Mutating a minibinder against an Enterococcus HigA antitoxin

The binder covers a mostly helical surface on a HigA family addiction module antitoxin from Enterococcus. An acidic helix forms one part of the site, and a helix carrying a phenylalanine among polar side chains forms another. The structures and binding outcomes described here all come from computation rather than experiment.

Target sequence: MANKNGYDIEMSYVVAPGETLKEVAEELGLSHKDLAERLGITPKTISKIVNGTAPITPETALKLERVLGISSNFWNQLELNYRENLTEARVLQGTYSK

Starting binder, 64 residues: MDEKTQELLEIAKEIVKSNPDPKDAKRELILTVISFAQKTDDEDQQIAAGNIANEQLIEIKKMQ

Predicted complex (target, then binder):
């Protein structure tokens, strides 16, 4: 893939918190089903979080802290970073598209 | 990047210094900062770990 098209590369770099959750779950050997059971939420919701179509809410961040031992501050910061990066990517894309 | 994020990043980089695979080194660094976030009651370090994990995953995406 050519990476000389800057605006496409900027949008494609945005990382949702669910991508971090996916990496953590893989390292722990937890399937989406296993994670959902431990968190007390549906596997559909986990899948939405992992693919970036649902946020990690503060409630889910507290559940992740309890289940995984990773602070809710970590997860909440990922969500904040995502929102900021997504906004910046949209502004950059809007500058190019008119 | 804030001072706490830069301090944690430098510590984590030293811990993972020998990994020759660039993507695997970044994944190892993410796991390292998560370990710090699990052990600390310092809210700034917990936040710094999130900032680093996000930046490292962005860098991994750039390599694809």
């Amino acid at each position: 893939m050519a990476n000389k098209n800057g605006y496409d590369i900027e949008m494609s770099y945005v990382v949702a918190p669910g991508e971090t959750l996916k990496e953590v779950a893989e390292e722990l050997g937890l399937s989406h089903k296993d994670l959902a059971e431990r968190l007390g939420i549906t596997p559909k919701t986990i899948s939405k979080i992992v693919n970036g179509t649902a946020p990690i809410t503060p409630e889910t961040a507290l559940k992740l802290e309890r289940v995984l031992g990773i602070s809710s501050n970590f997860w909440n910061q990922l969500e904040l970073n995502y929102r900021e990066n997504l906004t910046e990517a949209r502004v950059l894309q809007g500058t190019y598209s008119k | 990047m804030d001072e706490k994020t830069q301090e944690l990043l430098e510590i984590a980089k030293e811990i993972v210094k020998s990994n020759p695979d660039p993507k695997d080194a970044k994944r190892e660094l993410i796991l390292t900062v998560i370990s710090f976030a699990q052990k600390t009651d310092d809210e700034d370090q917990q936040i710094a770990a999130g900032n680093i994990a996000n930046e490292q995953l962005i860098e991994i995406k750039k390599m694809q």

The binder meets this surface with its second and third helices. Each trial mutates the running best and is compared with it.

Trial 1 is E55A, at a helix 3 glutamate with no consistent target contact. Predicted binding is much stronger, and the mutation is kept. A55 has no consistent contact either, but binder K26 and I30 now meet target E23, while binder I34 loses target F74 and binder L57 loses target E19. The contacts do not directly explain the gain, though removing a negative charge may help against an acidic surface.

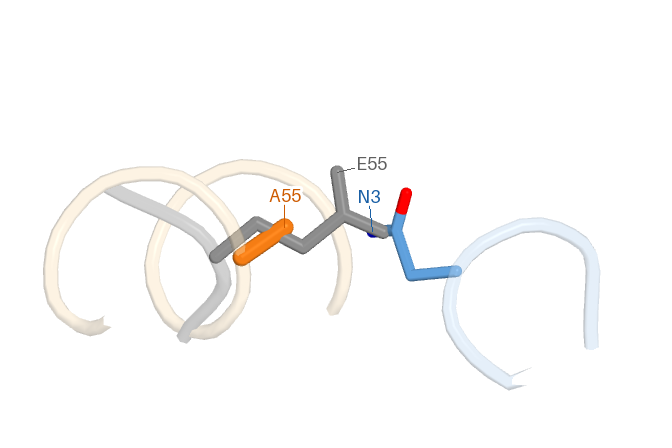
E55A with target N3, showing the old side chain in gray, the new one in orange and the target residue in blue. Each close-up shows one of several predicted models, with close polar atoms joined by dashes; the text counts only contacts that most of the models share.

Trial 2, A49Y, replaces a helix 3 alanine that rests against target F74. The variant ranks far lower and cannot be placed reliably on the target. There is probably no room for a tyrosine ring where the helix passes so close to F74.

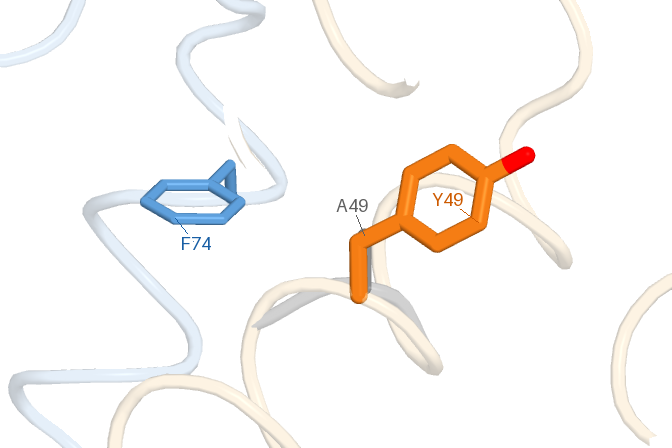
A49Y laid onto the earlier design's pose, with target F74.

In trial 3, L57G removes a helix 3 side chain that touches target V15 and T20. This is predicted to weaken binding greatly, and no dependable binding mode emerges. Glycine likely costs both hydrophobic contact and helix stability.

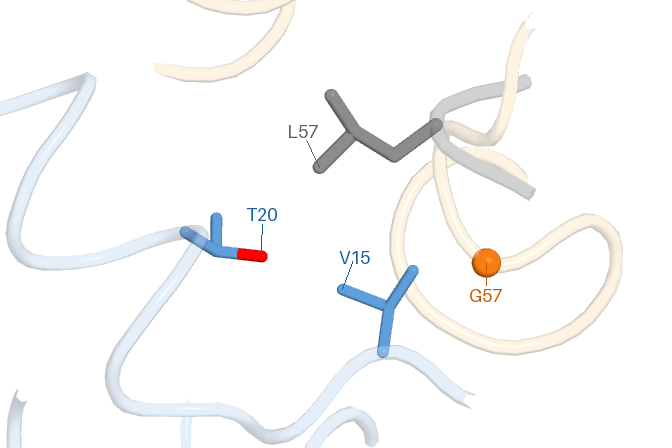
L57G superimposed on the earlier design's pose, with target V15 and T20.

Trial 4 combines R27V and K62H. Binder R27 forms a salt bridge with target E27, and binder K62 lies against target Y13. The pair ranks far lower, leaving the binder's placement uncertain. Losing a positive charge opposite the acidic helix is a plausible cause, but the two mutations cannot be separated.

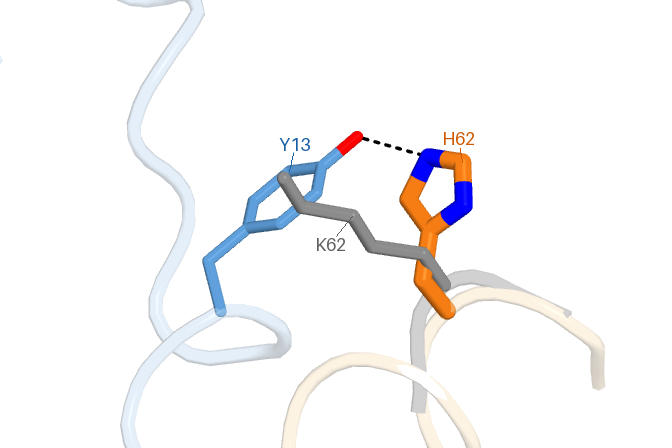
K62H with target Y13.

Trial 5 is Q46K, at a helix 3 glutamine that hydrogen bonds to target S71 and N73. Predicted binding is much weaker, with no well-defined complex. Glutamine can both accept and donate hydrogen bonds, whereas the lysine side chain only donates, so this spot may need an acceptor.

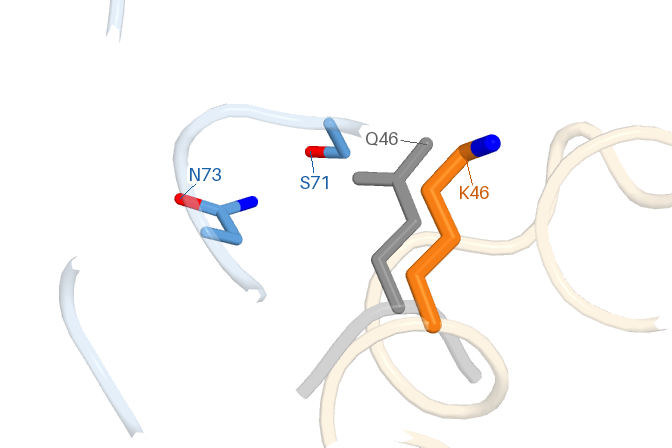
Q46K with target S71 and N73.

Trial 6 pairs Q38K with K62I. Binder Q38, on helix 2, hydrogen bonds to the backbone of target L68 and touches I70, while binder K62 meets target Y13. The design ranks higher, and both mutations carry forward. K38 keeps the I70 contact without the hydrogen bond, and I62 stays against Y13. Isoleucine may suit the aromatic ring, or lysine the generally acidic target, but neither can take the credit alone.

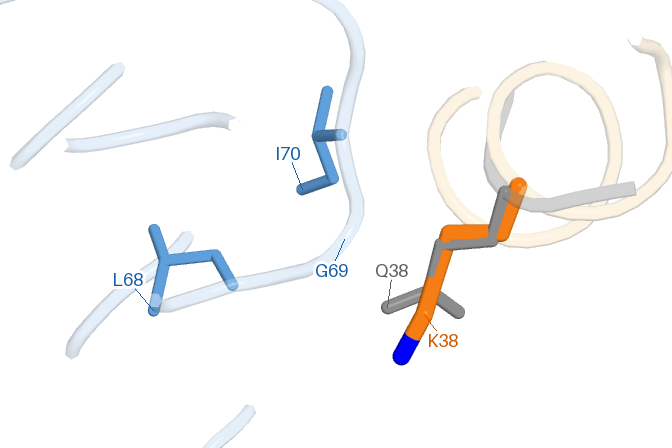
Q38K with target L68, G69 and I70.

In trial 7, N54S shortens a helix 3 residue that touches target N81. Predicted binding is stronger, and this becomes the running best. S54 keeps the contact and adds a hydrogen bond to N81, suggesting that the small hydroxyl fits the spacing better. Among other shifts, binder K26 gains a salt bridge to target E19 and binder I34 regains target F74, while binder L57 loses target T20, so the benefit may not be purely local.

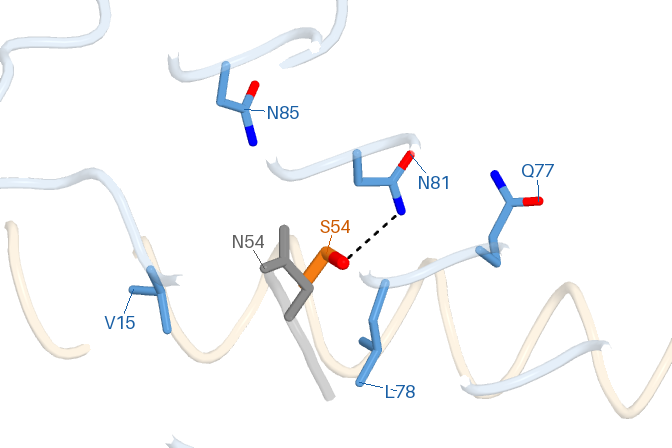
N54S with target V15, Q77, L78, N81 and N85.

Trial 8 makes K38H and E59R. Binder K38 lies along target G69 and I70, and binder E59 hydrogen bonds to target Y7. The ranking is about the same, so neither is kept. H38 touches only G69, R59 just grazes Y7, and binder K26 gains a salt bridge to target E23. The Y7 hydrogen bond looks dispensable, unless the other changes offset its loss.

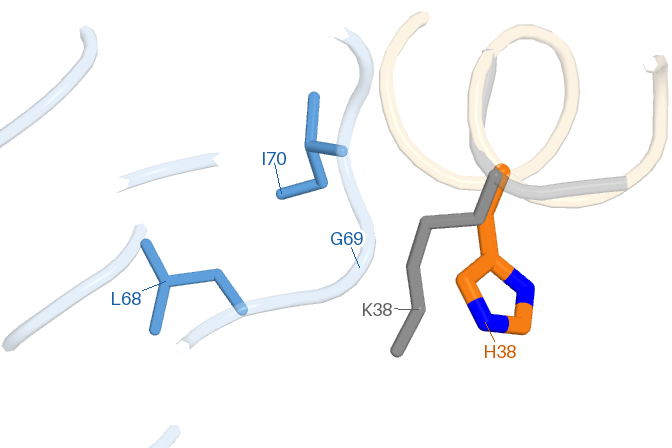
K38H with target L68, G69 and I70.

Trial 9, L31Y, changes a helix 2 leucine that leans on target E27. Predicted binding is essentially unchanged, and the running best stands. Y31 makes the same contact, while binder R27 moves its salt bridge from target E27 to E23. With several glutamates nearby, one pairing can apparently replace another.

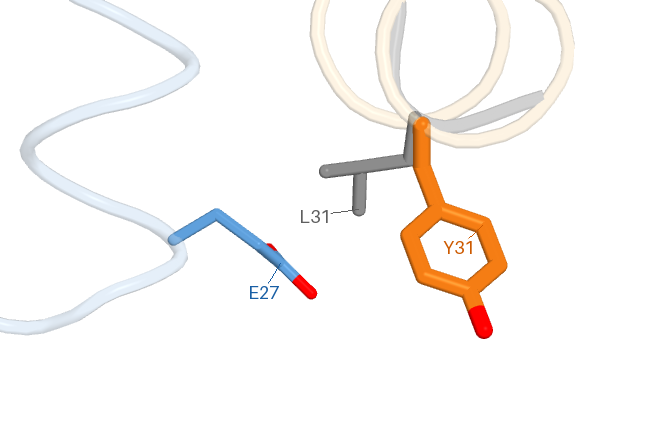
L31Y with target E27.

Trial 10 is K26L, at a helix 2 lysine that pairs with the charge of target E19 and touches E23. It ranks about level and is not adopted. Leucine contacts both glutamates but cannot form a salt bridge. Exposed salt bridges often add little because water competes for the charges, which may be the case here.

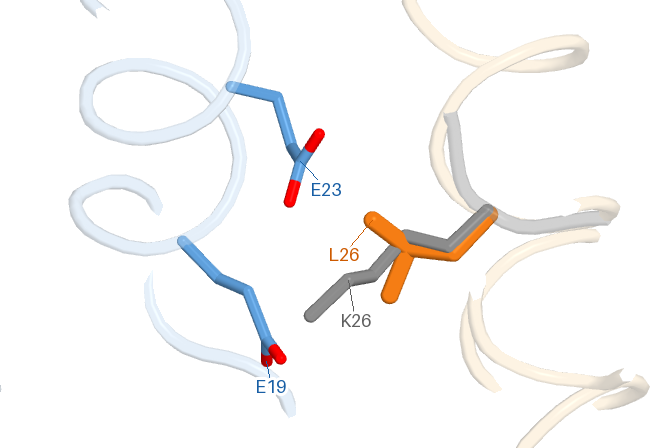
K26L with target E19 and E23.

Trial 11, L31N, returns to the leucine beside target E27. Predicted binding hardly moves, and leucine stays. N31 touches E27 and hydrogen bonds to it, while binder R27 loses its salt bridge there. The two effects may cancel, and the position seems not to need a hydrophobic residue.

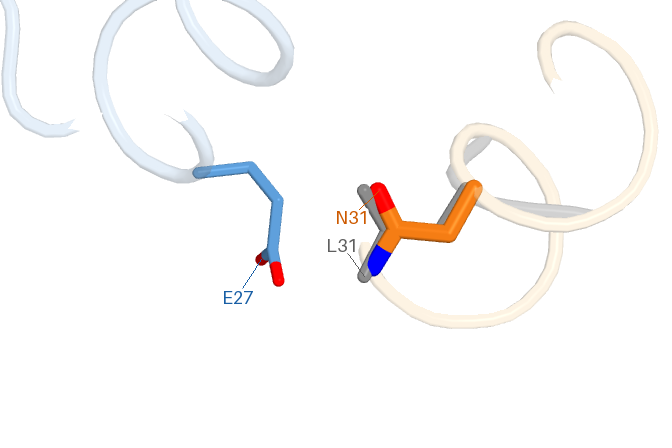
L31N with target E27.

Trial 12 combines A53W and K61L on helix 3. Binder A53 sits against target F74, while binder K61 touches target Y13 and V15 and forms a salt bridge with E19. Together they are predicted to weaken binding sharply. W53 reaches target T20, F74 and L78 and hydrogen bonds to T20, which binder I30 no longer touches. L61 retains only Y13. The tryptophan may crowd the interface despite its added contacts, the lysine may be missed, or both.

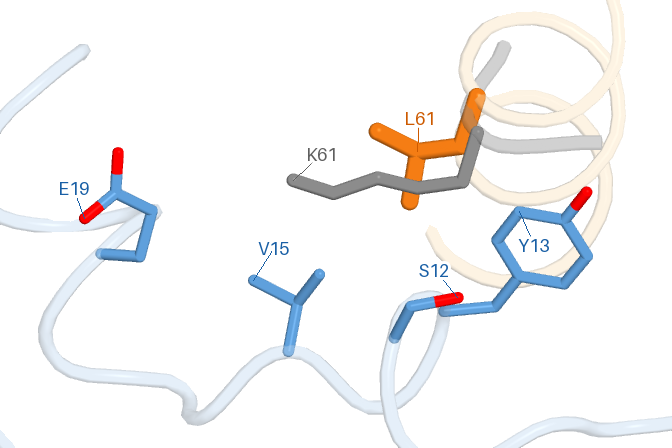
K61L with target S12, Y13, V15 and E19.

Trial 13 makes Q46E and G50A. Binder Q46 hydrogen bonds to target S71 and N73, and binder G50 only skims target F74, Q77, L78 and N81. The variant ranks about the same and is set aside. E46 keeps both hydrogen bonds, consistent with a need for an acceptor. A50 settles against F74, Q77 and L78, but its neighbors give ground, with binder N51 packing less on Q77 and A53 losing F74. The added methyl may simply trade one contact for another.

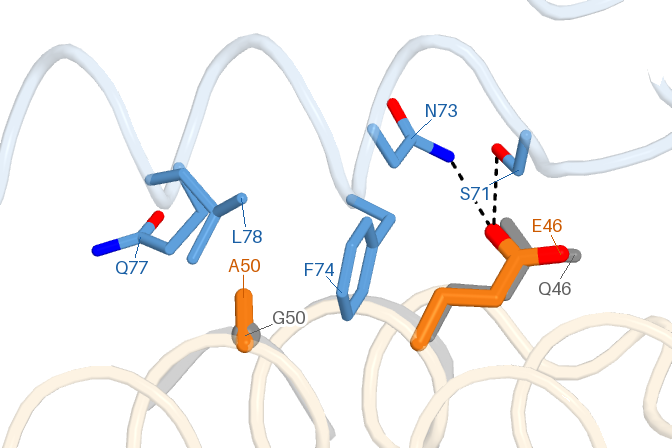
Q46E and G50A with target S71, N73, F74, Q77 and L78.

Trial 14 pairs I30V with Q45E. Binder I30 contacts target T20 and E23, while binder Q45 has no lasting partner on the target. Predicted binding is similar, and the running best is unchanged. V30 still reaches both residues and E45 stays unengaged, which probably explains the tolerance, although binder I58 loses target I9.

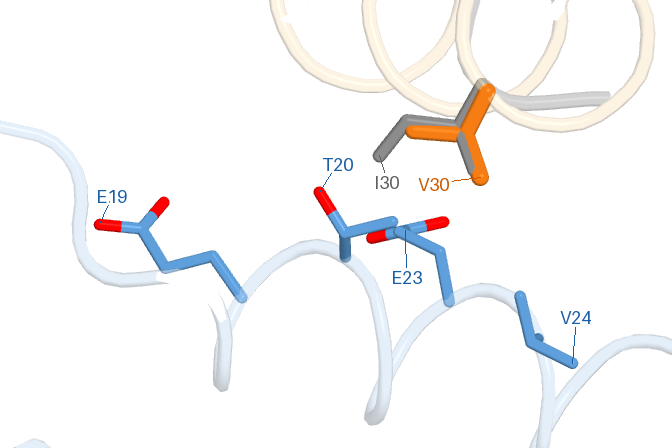
I30V with target E19, T20, E23 and V24.

Trial 15 introduces I34L and G50H. Binder I34 nestles among target V24, I70 and F74, and binder G50 lightly brushes the helix carrying F74. The design ranks far lower, and its position on the target is unresolved. Histidine may overfill a space that accepts alanine, though leucine's different branching could also disturb the fit.

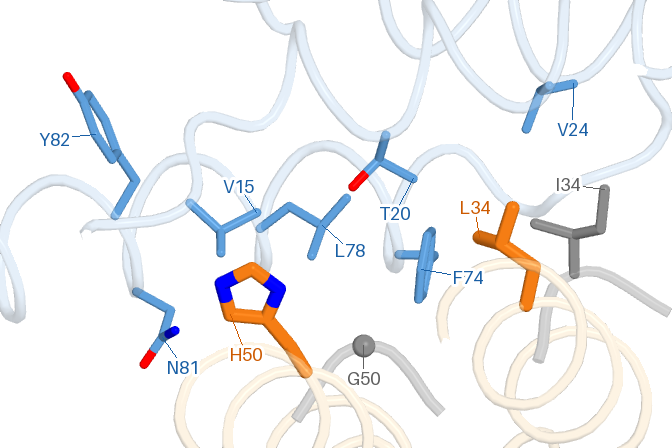
G50H and I34L with target V15, T20, V24, F74, L78, N81 and Y82.

In trial 16, K38W replaces the lysine lying along target G69 and I70. There is no appreciable change in predicted binding, so lysine remains. W38 touches only G69, suggesting that this loop offers no pocket to reward a large ring.

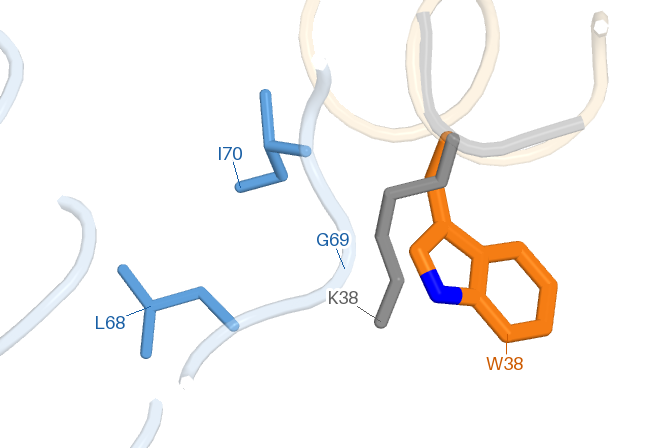
K38W with target L68, G69 and I70.

Trial 17 is I58Q, at a helix 3 isoleucine in contact with target I9. Predicted binding is weaker, and the mutation is dropped. Q58 makes only glancing contact with target Y13, V14, V15 and N85. Other contacts rearrange too, with binder K26 losing its salt bridge to target E19 and binder I34 losing target F74, while binder L57 regains target T20. A hydrophobic side chain here may help seat the whole binder.

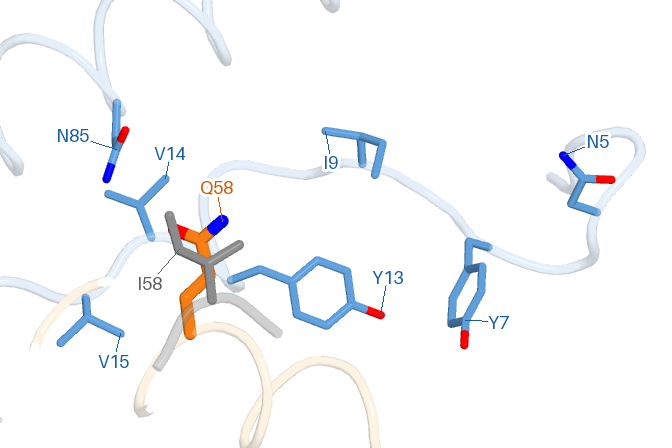
I58Q with target N5, Y7, I9, Y13, V14, V15 and N85.

The overall best is the design from trial 7, carrying Q38K, N54S, E55A and K62I. It ranks far higher than the start, and its interface is predicted with confidence.

Final sequence: MDEKTQELLEIAKEIVKSNPDPKDAKRELILTVISFAKKTDDEDQQIAAGNIASAQLIEIKIMQ

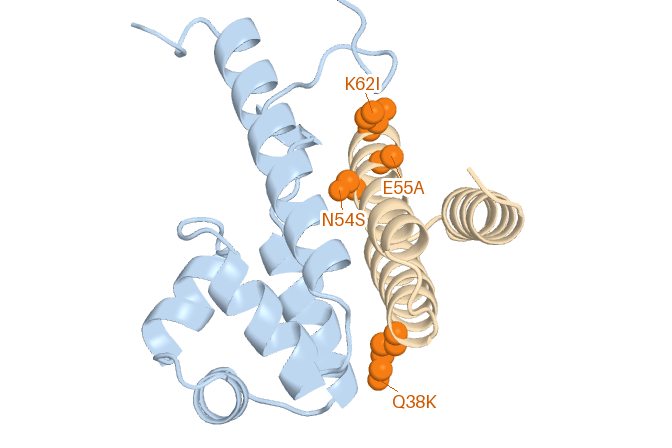
The final complex, with the target in pale blue, the binder in pale orange and the side chains that differ from the start as orange spheres.

The predictions favor a close hydrophobic fit around target F74, supplied by binder V33, I34, A37, A49 and A53, with small residues at 49, 50 and 53. Farther along helix 3, they favor hydrophobic side chains at 57 and 58, against target V15 and I9. The preferred polar contacts are an apparent hydrogen bond acceptor at 46 for target S71 and N73, and serine at 54 for target N81. Alanine is strongly preferred to glutamate at 55, and K38 with I62 helps as a pair.

Binder positions 26, 30, 31 and 38 tolerate the replacements tried. Binder R27 and K61 are worth keeping opposite the target's glutamates, although that evidence comes only from double mutations. The predictions argue against a large ring at 49, lysine at 46, glycine at 57 and glutamine at 58, and more tentatively against bulky residues at 50 and 53.